Client: My target is a bacterial protein containing a blue (type 1) copper domain. Where does my 93-residue minibinder sit on it?

Target sequence: MSSTAQVTIRDFSFSPSTMPIKAGTTVTWTNNGPMSHTTVSDNGVWTSATLAPPSGGGGYGGGTAGQTFQFTFSTPGTYPYHCSIHPPAQYPDFVGTITVTP

Starting binder: SNAVEREKRRLRREIERLIRRLRRELRRALARARARVASASATDGDRDRLEALQDIARSFAIIERNYRKRRATATVAQLELTASLLETLLRAI

This is the structural model for those sequences.
């Protein structure tokens, strides 16, 4: 089976912010913060839809998990990315990098 | 320009009003949620509610710190985003 790895999104960070993986790994981003976020490659490799927060909307204890985005990295390289809703110009620590090795 | 500086001052006043309101509402909501979780009849919904408010509190702290750091140099767009984020957190309470 291929490897999997997880990135947690909170307001206003990706955790881990730098993540080494092997080629063939599927990365899942999950939004665990109270606001909507995206994960968007700086180089156009992927663009998520808006990932809604847990509890979706105004209901307390609503029970909906935060939305996720997945991408499988097949080519070795360095893949910087950001949130497009909360840009690095204002939230400079809200960036991430996936590093892919053979 | 004079119009840009006037708009920045308006946005700063709005943001500071939102910060005060958010701090008050969040303190009240956290107190109520903590009391509910401490009850013998506490539900998983009560615990989920408290956790959600704690997440809002963490986000609020980051937004406020960012605002204070950038208050003097922020663009109109950056101030507008800040106000929008605070309004979103307030609605989430």
């Amino acid at each position: 089976m291929s490897s999997t790895a997880q990135v947690t999104i909170r307001d206003f960070s990706f955790s881990p912010s730098t993540m080494p993986i092997k080629a063939g790994t599927t990365v899942t981003w999950t939004n665990n913060g109270p606001m909507s976020h995206t994960t968007v490659s700086d180089n156009g490799v992927w663009t998520s839809a808006t990932l809604a927060p847990p509890s979706g909307g105004g209901g307390y204890g609503g029970g909906t998990a935060g939305q996720t985005f997945q991408f499988t990295f097949s080519t070795p390289g360095t893949y910087p990315y950001h949130c497009s809703i909360h840009p690095p110009a204002q939230y400079p620590d809200f960036v991430g990098t996936i590093t892919v090795t053979p | 320009s004079n119009a840009v500086e006037r708009e920045k001052r308006r946005l700063r006043r709005e943001i500071e009003r939102l910060i005060r309101r958010l701090r008050r509402e969040l303190r009240r909501a956290l107190a109520r949620a903590r009391a509910r979780v401490a009850s013998a009849s506490a539900t998983d919904g009560d615990r989920d509610r408290l956790e959600a408010l704690q997440d809002i509190a963490r986000s609020f702290a980051i937004i406020e710190r960012n605002y204070r750091k950038r208050r003097a140099t922020a663009t109109v767009a950056q101030l507008e985003l800040t106000a929008s984020l605070l309004e979103t957190l307030l609605r989430a309470i």

Consultant: It sits on a site made mostly of loops. Binder helix 2 runs across target Arg10, Asp11, Phe12 and Pro34 and on to Gln90 and Tyr91, while helix 3 covers target Met35 and His86 and shares several of those residues. Every gain, loss or lack of change I describe is a computational estimate, as are the structures, and none is measured.

Client: Each mutant builds on the best design so far, the parent sequence. What does Asn66Asp/Leu81Ala do?

Consultant: Predicted affinity decreases sharply, and no reliable complex emerges. In the parent sequence, Asn66 hydrogen-bonds to the backbone of target Gln90 and rests against Tyr91, while Leu81 grazes that loop. Aspartate lacks asparagine's hydrogen-bond donor and alanine leaves space, so either could be responsible.

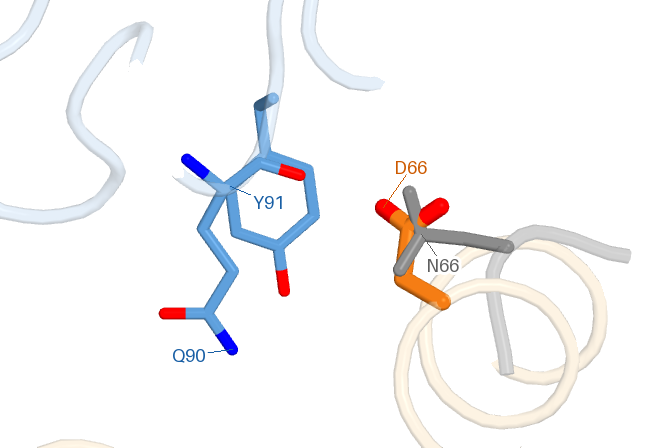
Asn66Asp beside target Gln90 and Tyr91, with the old side chain gray, the new one orange and target residues blue. These views use one predicted model apiece and draw its polar contacts as dashes; a bond that most other predictions lack is treated as absent in the text.

Client: What about Gln54Glu/Thr73Ser?

Consultant: Predicted affinity is essentially unchanged. Neither helix 2 position keeps contact with the target before or after, which probably explains the tolerance.

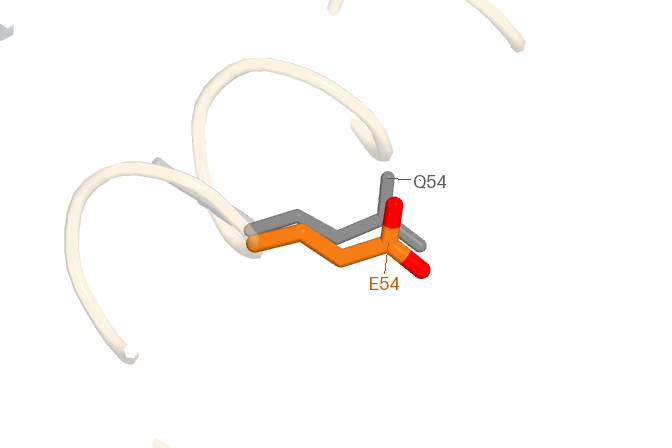
Gln54Glu, with no target residue near enough to draw.

Client: And Asp48Phe/Ala52Arg?

Consultant: This mutant is expected to be a stronger binder, and it becomes the parent sequence. Asp48 skimmed target Gly61 and Ala52 had no lasting contact; now Phe48 brushes target Gly59 and Arg52 brushes Gly56. Large side chains may suit the exposed backbone of this glycine-rich stretch, but such faint contacts hardly explain the gain.

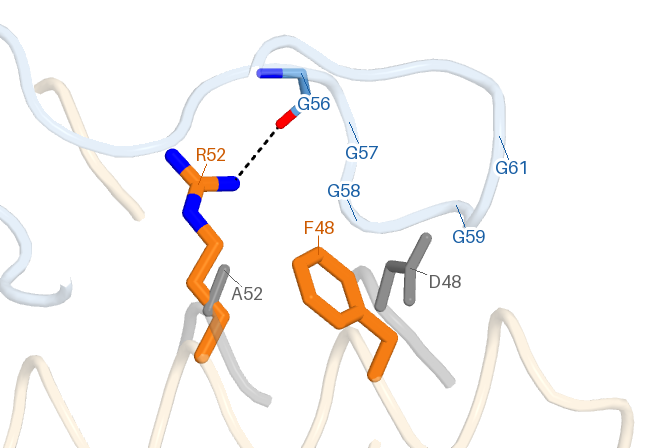
Asp48Phe/Ala52Arg near target Gly56 to Gly59 and Gly61.

Client: How does Asp44Ala/Asn66Ser fare?

Consultant: It is predicted to impair binding. Position 44 stays clear of the target. Ser66 loses asparagine's hydrogen bond to target Gln90 and its packing on Tyr91, and binder Arg70 and Gln78 each lose a bond to that loop. Serine may be too short.

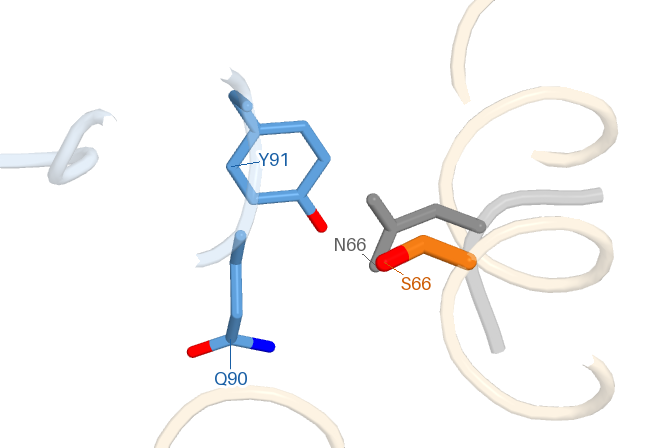
Asn66Ser beside target Gln90 and Tyr91.

Client: Suppose we make Phe48Met?

Consultant: Predicted affinity decreases. The light touch on target Gly59 disappears, suggesting that a flat ring lies against glycine backbone better than a flexible chain does.

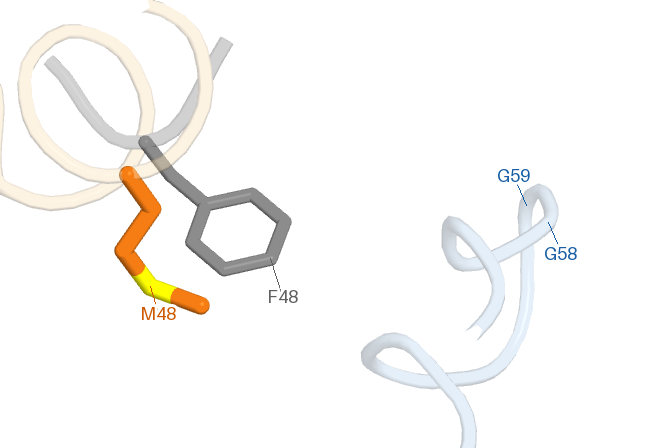
Phe48Met near target Gly58 and Gly59.

Client: What happens with Arg49Glu/Leu85Ile?

Consultant: The mutant should bind about as well as the parent sequence. Position 49 is away from the target with either charge. The isoleucine keeps leucine's contacts with target Met35, His86 and Tyr91 but loses Phe12, and binder Leu89 leaves target Pro34. Those two contacts appear dispensable here.

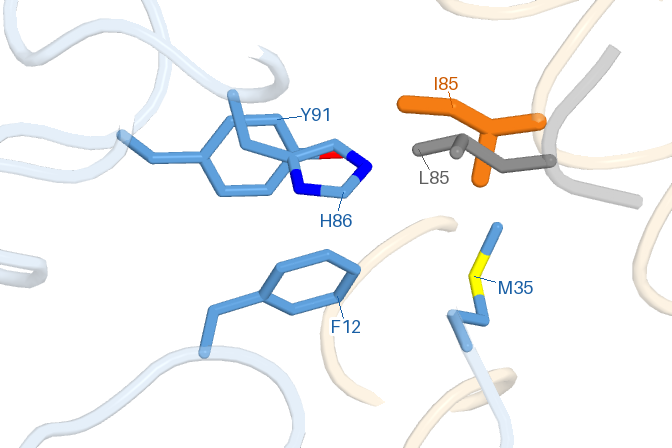
Leu85Ile among target Phe12, Met35, His86 and Tyr91.

Client: And Arg70Met?

Consultant: Predicted affinity holds steady. Arginine hydrogen-bonds to the backbone of target Ala89 and Gln90, whereas methionine only leans on Gln90. Binder Ile62 gains packing on target Tyr91, which may compensate.

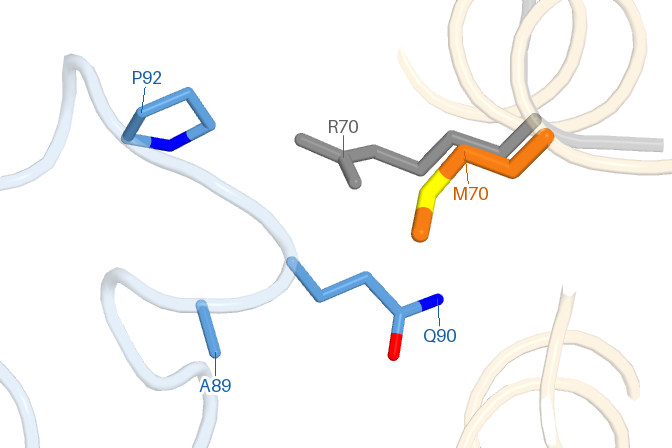
Arg70Met beside target Ala89, Gln90 and Pro92.

Client: What of Ile63Leu/Thr88Ile?

Consultant: This one is expected to be a much weaker binder. Leu63 keeps target Phe12 and adds Tyr91, but Ile88 only grazes target Met35, where threonine sat snugly. Binder Asn66 and Arg70 also lose contacts with target Tyr91 and Gln90, respectively. The new shapes may shift the helices, though neither edit can be singled out.

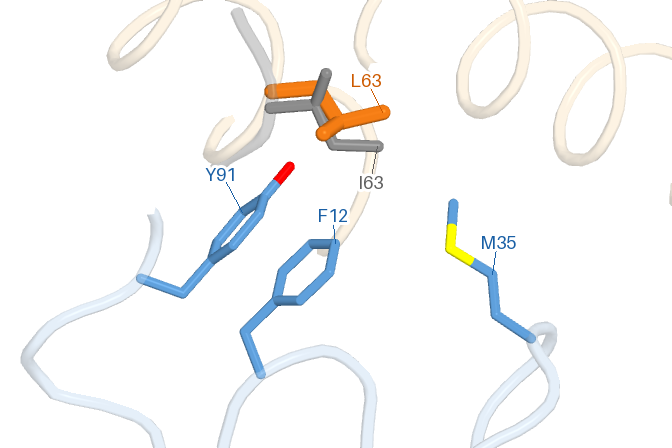
Ile63Leu among target Phe12, Met35 and Tyr91.

Client: How about Arg70Gln?

Consultant: It is predicted to leave binding much the same. Glutamine keeps the backbone bond to target Gln90 and drops the one to Ala89, while binder Ile62 again reaches target Tyr91. A positive charge seems unnecessary here.

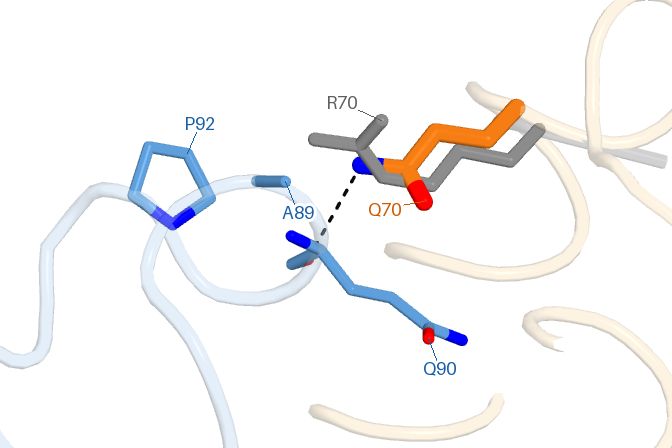
Arg70Gln beside target Ala89, Gln90 and Pro92.

Client: What does Ile63Met do?

Consultant: Predicted affinity shows no real change. Methionine still covers target Phe12 and extends to Met35, a hydrophobic pair that suits it. Gains elsewhere, including binder Leu81 against target Pro87, may balance two lost hydrogen bonds to target Gln90.

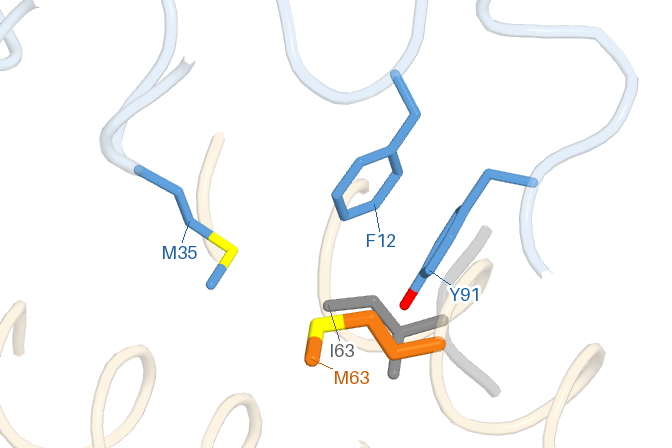
Ile63Met among target Phe12, Met35 and Tyr91.

Client: And Arg58Tyr/Arg70Lys?

Consultant: The pair is predicted to impair binding severely. Tyr58 removes a positive charge near target Arg10 but scarcely reaches Asp11. Lys70 loses both of arginine's backbone bonds and merely brushes target Ala89. Since Met70 is tolerated without those bonds, their loss alone is an unconvincing explanation.

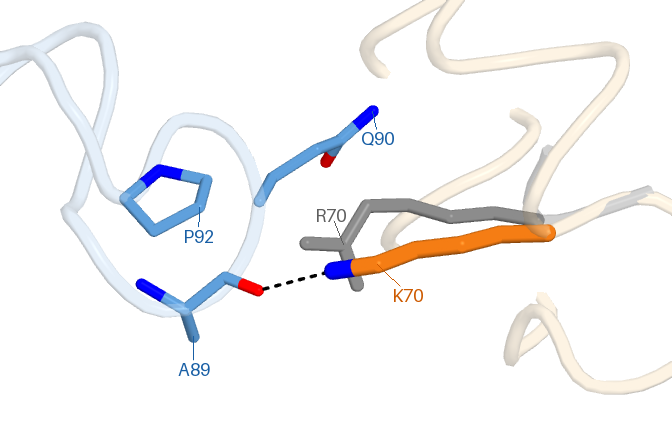
Arg70Lys beside target Ala89, Gln90 and Pro92.

Client: What comes of Gln78Thr?

Consultant: Predicted affinity decreases steeply. Gln78, on helix 3, lies against target Gln90 and bonds to it through its own backbone. Threonine hardly makes contact, and binder Thr82 also loses its bond to Gln90. A short, branched side chain probably cannot support this arrangement.

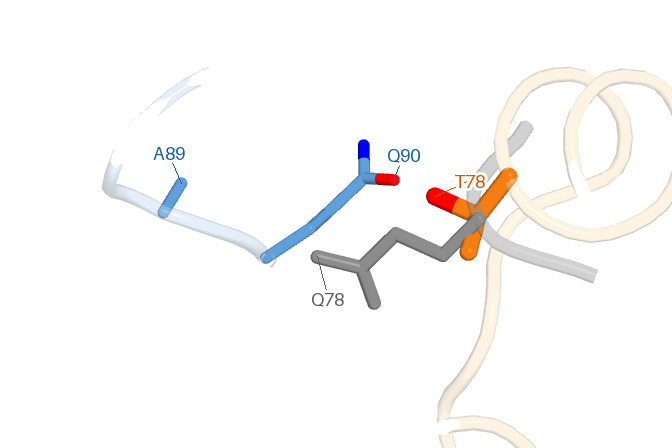
Gln78Thr beside target Ala89 and Gln90.

Client: What about Asp44Tyr/Arg49Ile?

Consultant: Expect a far weaker binder, with no dependable pose predicted. Neither original residue has a lasting target contact, so the contacts do not explain this.

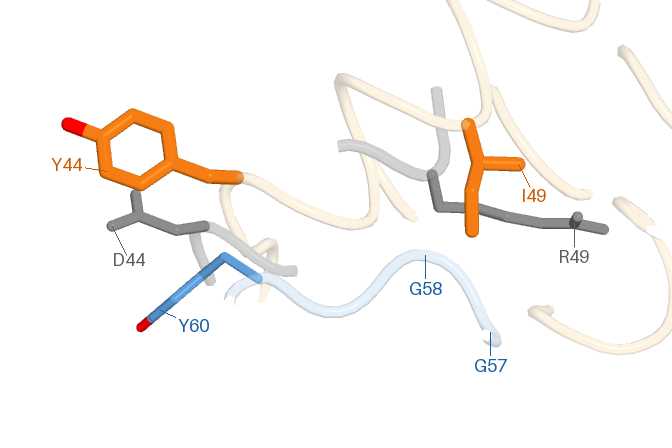
Asp44Tyr/Arg49Ile laid onto the earlier design's pose, near target Gly57, Gly58 and Tyr60.

Client: And Ile62Tyr?

Consultant: It is predicted to impair binding. Tyrosine retains target Phe12 and adds Tyr91, yet binder Arg70 loses its whole hold on target Ala89 and Gln90. The larger ring may nudge helix 2 away from that loop.

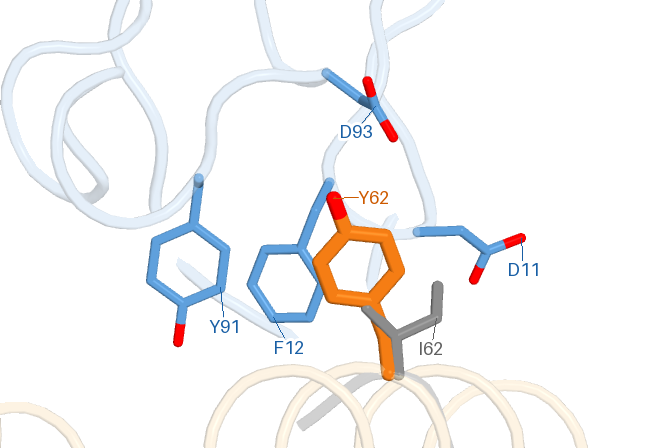
Ile62Tyr among target Asp11, Phe12, Tyr91 and Asp93.

Client: How does Ile63Trp/Gln78Lys do?

Consultant: Predicted affinity decreases drastically, and the binder finds no convincing placement. Tryptophan may be too bulky where isoleucine meets target Phe12, or lysine may fail to replace glutamine against target Gln90.

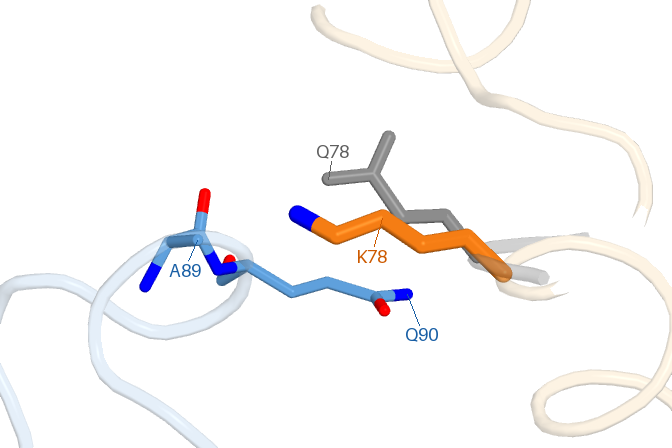
Gln78Lys laid onto the earlier design's pose, beside target Ala89 and Gln90.

Client: What about Ile63Val/Leu89Ala?

Consultant: The mutant is expected to be a much weaker binder. Val63 still meets target Phe12, but the alanine only skims target Met35, where leucine covered both Met35 and Pro34. Binder Leu85 also loses target Phe12. Trimming two side chains plausibly leaves this hydrophobic patch underfilled.

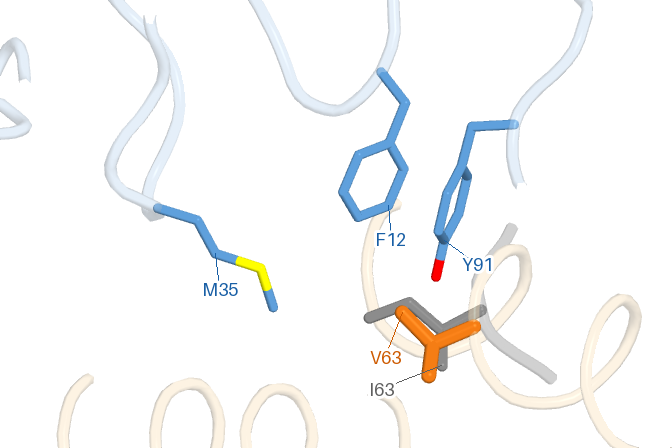
Ile63Val among target Phe12, Met35 and Tyr91.

Client: And Leu85Asp?

Consultant: This edit is predicted to improve binding, and it joins the parent sequence. Leucine packed against target Phe12, Met35, His86 and Tyr91. Aspartate keeps Met35, gives up Phe12 and hydrogen-bonds to His86 and Tyr91. Burying a charge is usually costly, but histidine and tyrosine can both donate to a carboxylate. That apparently outweighs the contacts binder Asn66 and Arg70 lose with target Tyr91 and Gln90.

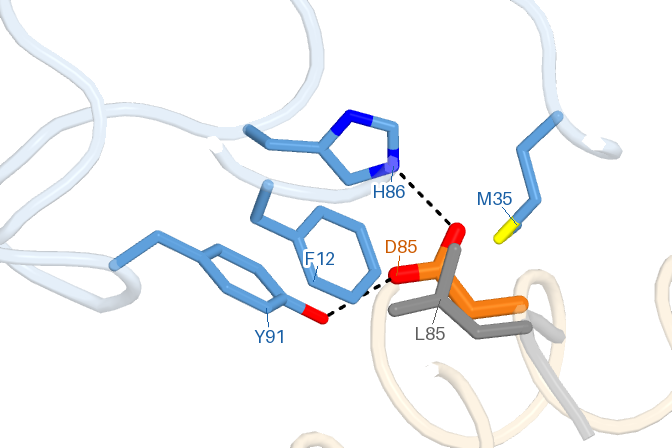
Leu85Asp among target Phe12, Met35, His86 and Tyr91.

Client: What does Asp44Ala do alone?

Consultant: Predicted affinity stays about level, with only a glancing contact to target Tyr60 lost. This points to Asn66Ser as the likelier cause of the earlier paired loss, although the parent sequence has since changed.

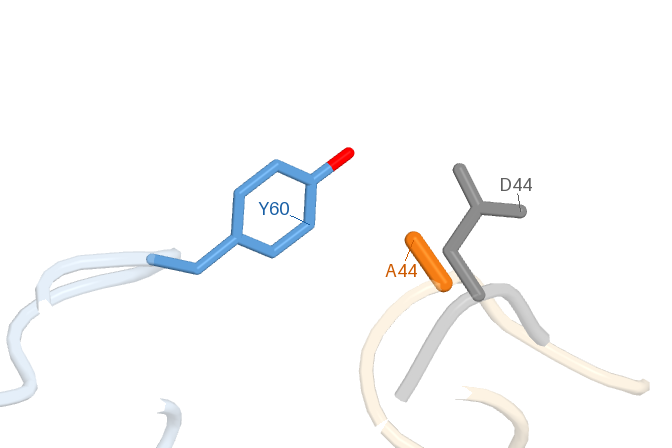
Asp44Ala near target Tyr60.

Client: And Arg70Trp/Asp85Trp?

Consultant: They are predicted to impair binding greatly. Trp70 trades the bond to target Ala89 for packing on Gln90. Trp85 spreads over target Met35, His86, Pro87, Gln90 and Tyr91 and bonds to the backbone of target Ile85. However, aspartate's hydrogen bonds vanish, as does binder Thr82's bond to target Gln90. Broader contact seemingly cannot replace matched polar partners, though either tryptophan could be at fault.

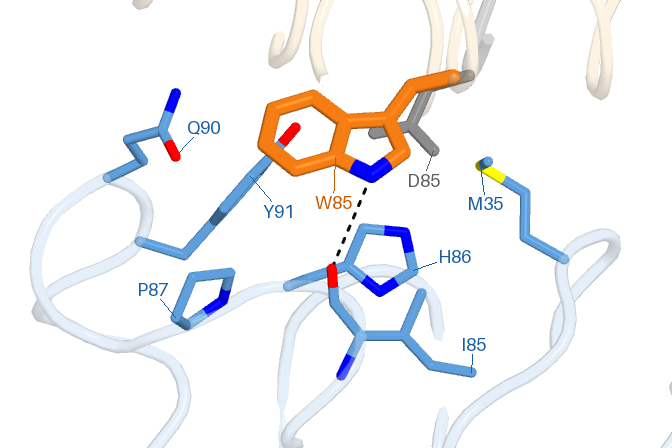
Asp85Trp among target Met35, Ile85, His86, Pro87, Gln90 and Tyr91.

Client: Which design comes out best overall?

Consultant: The one carrying Asp48Phe/Ala52Arg/Leu85Asp. It is expected to be a much stronger binder than the start, and its interface is modelled with confidence.

Final binder: SNAVEREKRRLRREIERLIRRLRRELRRALARARARVASASATDGDRFRLERLQDIARSFAIIERNYRKRRATATVAQLELTASDLETLLRAI

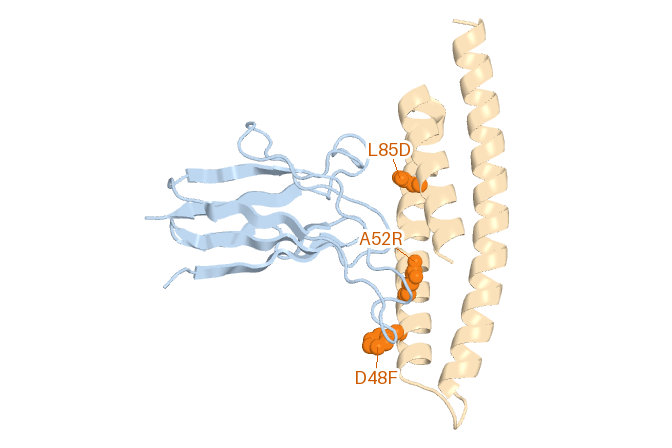
The whole final complex, with the target pale blue, the binder pale orange and side chains that differ from the start as orange spheres.

Client: So what does this target want from a binder?

Consultant: The predictions favor a hydrophobic center with well-matched polar partners. Binder Ile56, Ile62, Ile63, Thr88 and Leu89 cover target Phe12, Pro34 and Met35 with medium-sized side chains, and methionine also serves at 63. Binder Asp85 accepts hydrogen bonds from target His86 and Tyr91, while binder Asn66, Gln78 and Thr82 hold target Gln90. At the other end, binder Asp55 forms a salt bridge with target Arg10 and binder Ser59 bonds to target Asp11, though neither position is varied. Binder Phe48, alongside Arg52, is favored near the glycine-rich stretch, and position 70 tolerates arginine, glutamine or methionine.

The predictions disfavor threonine at 78, tyrosine at 62 and methionine at 48. With less certainty, because the edits come in pairs, they also argue against replacing Asn66, shrinking Leu89 or crowding the interface with tryptophan.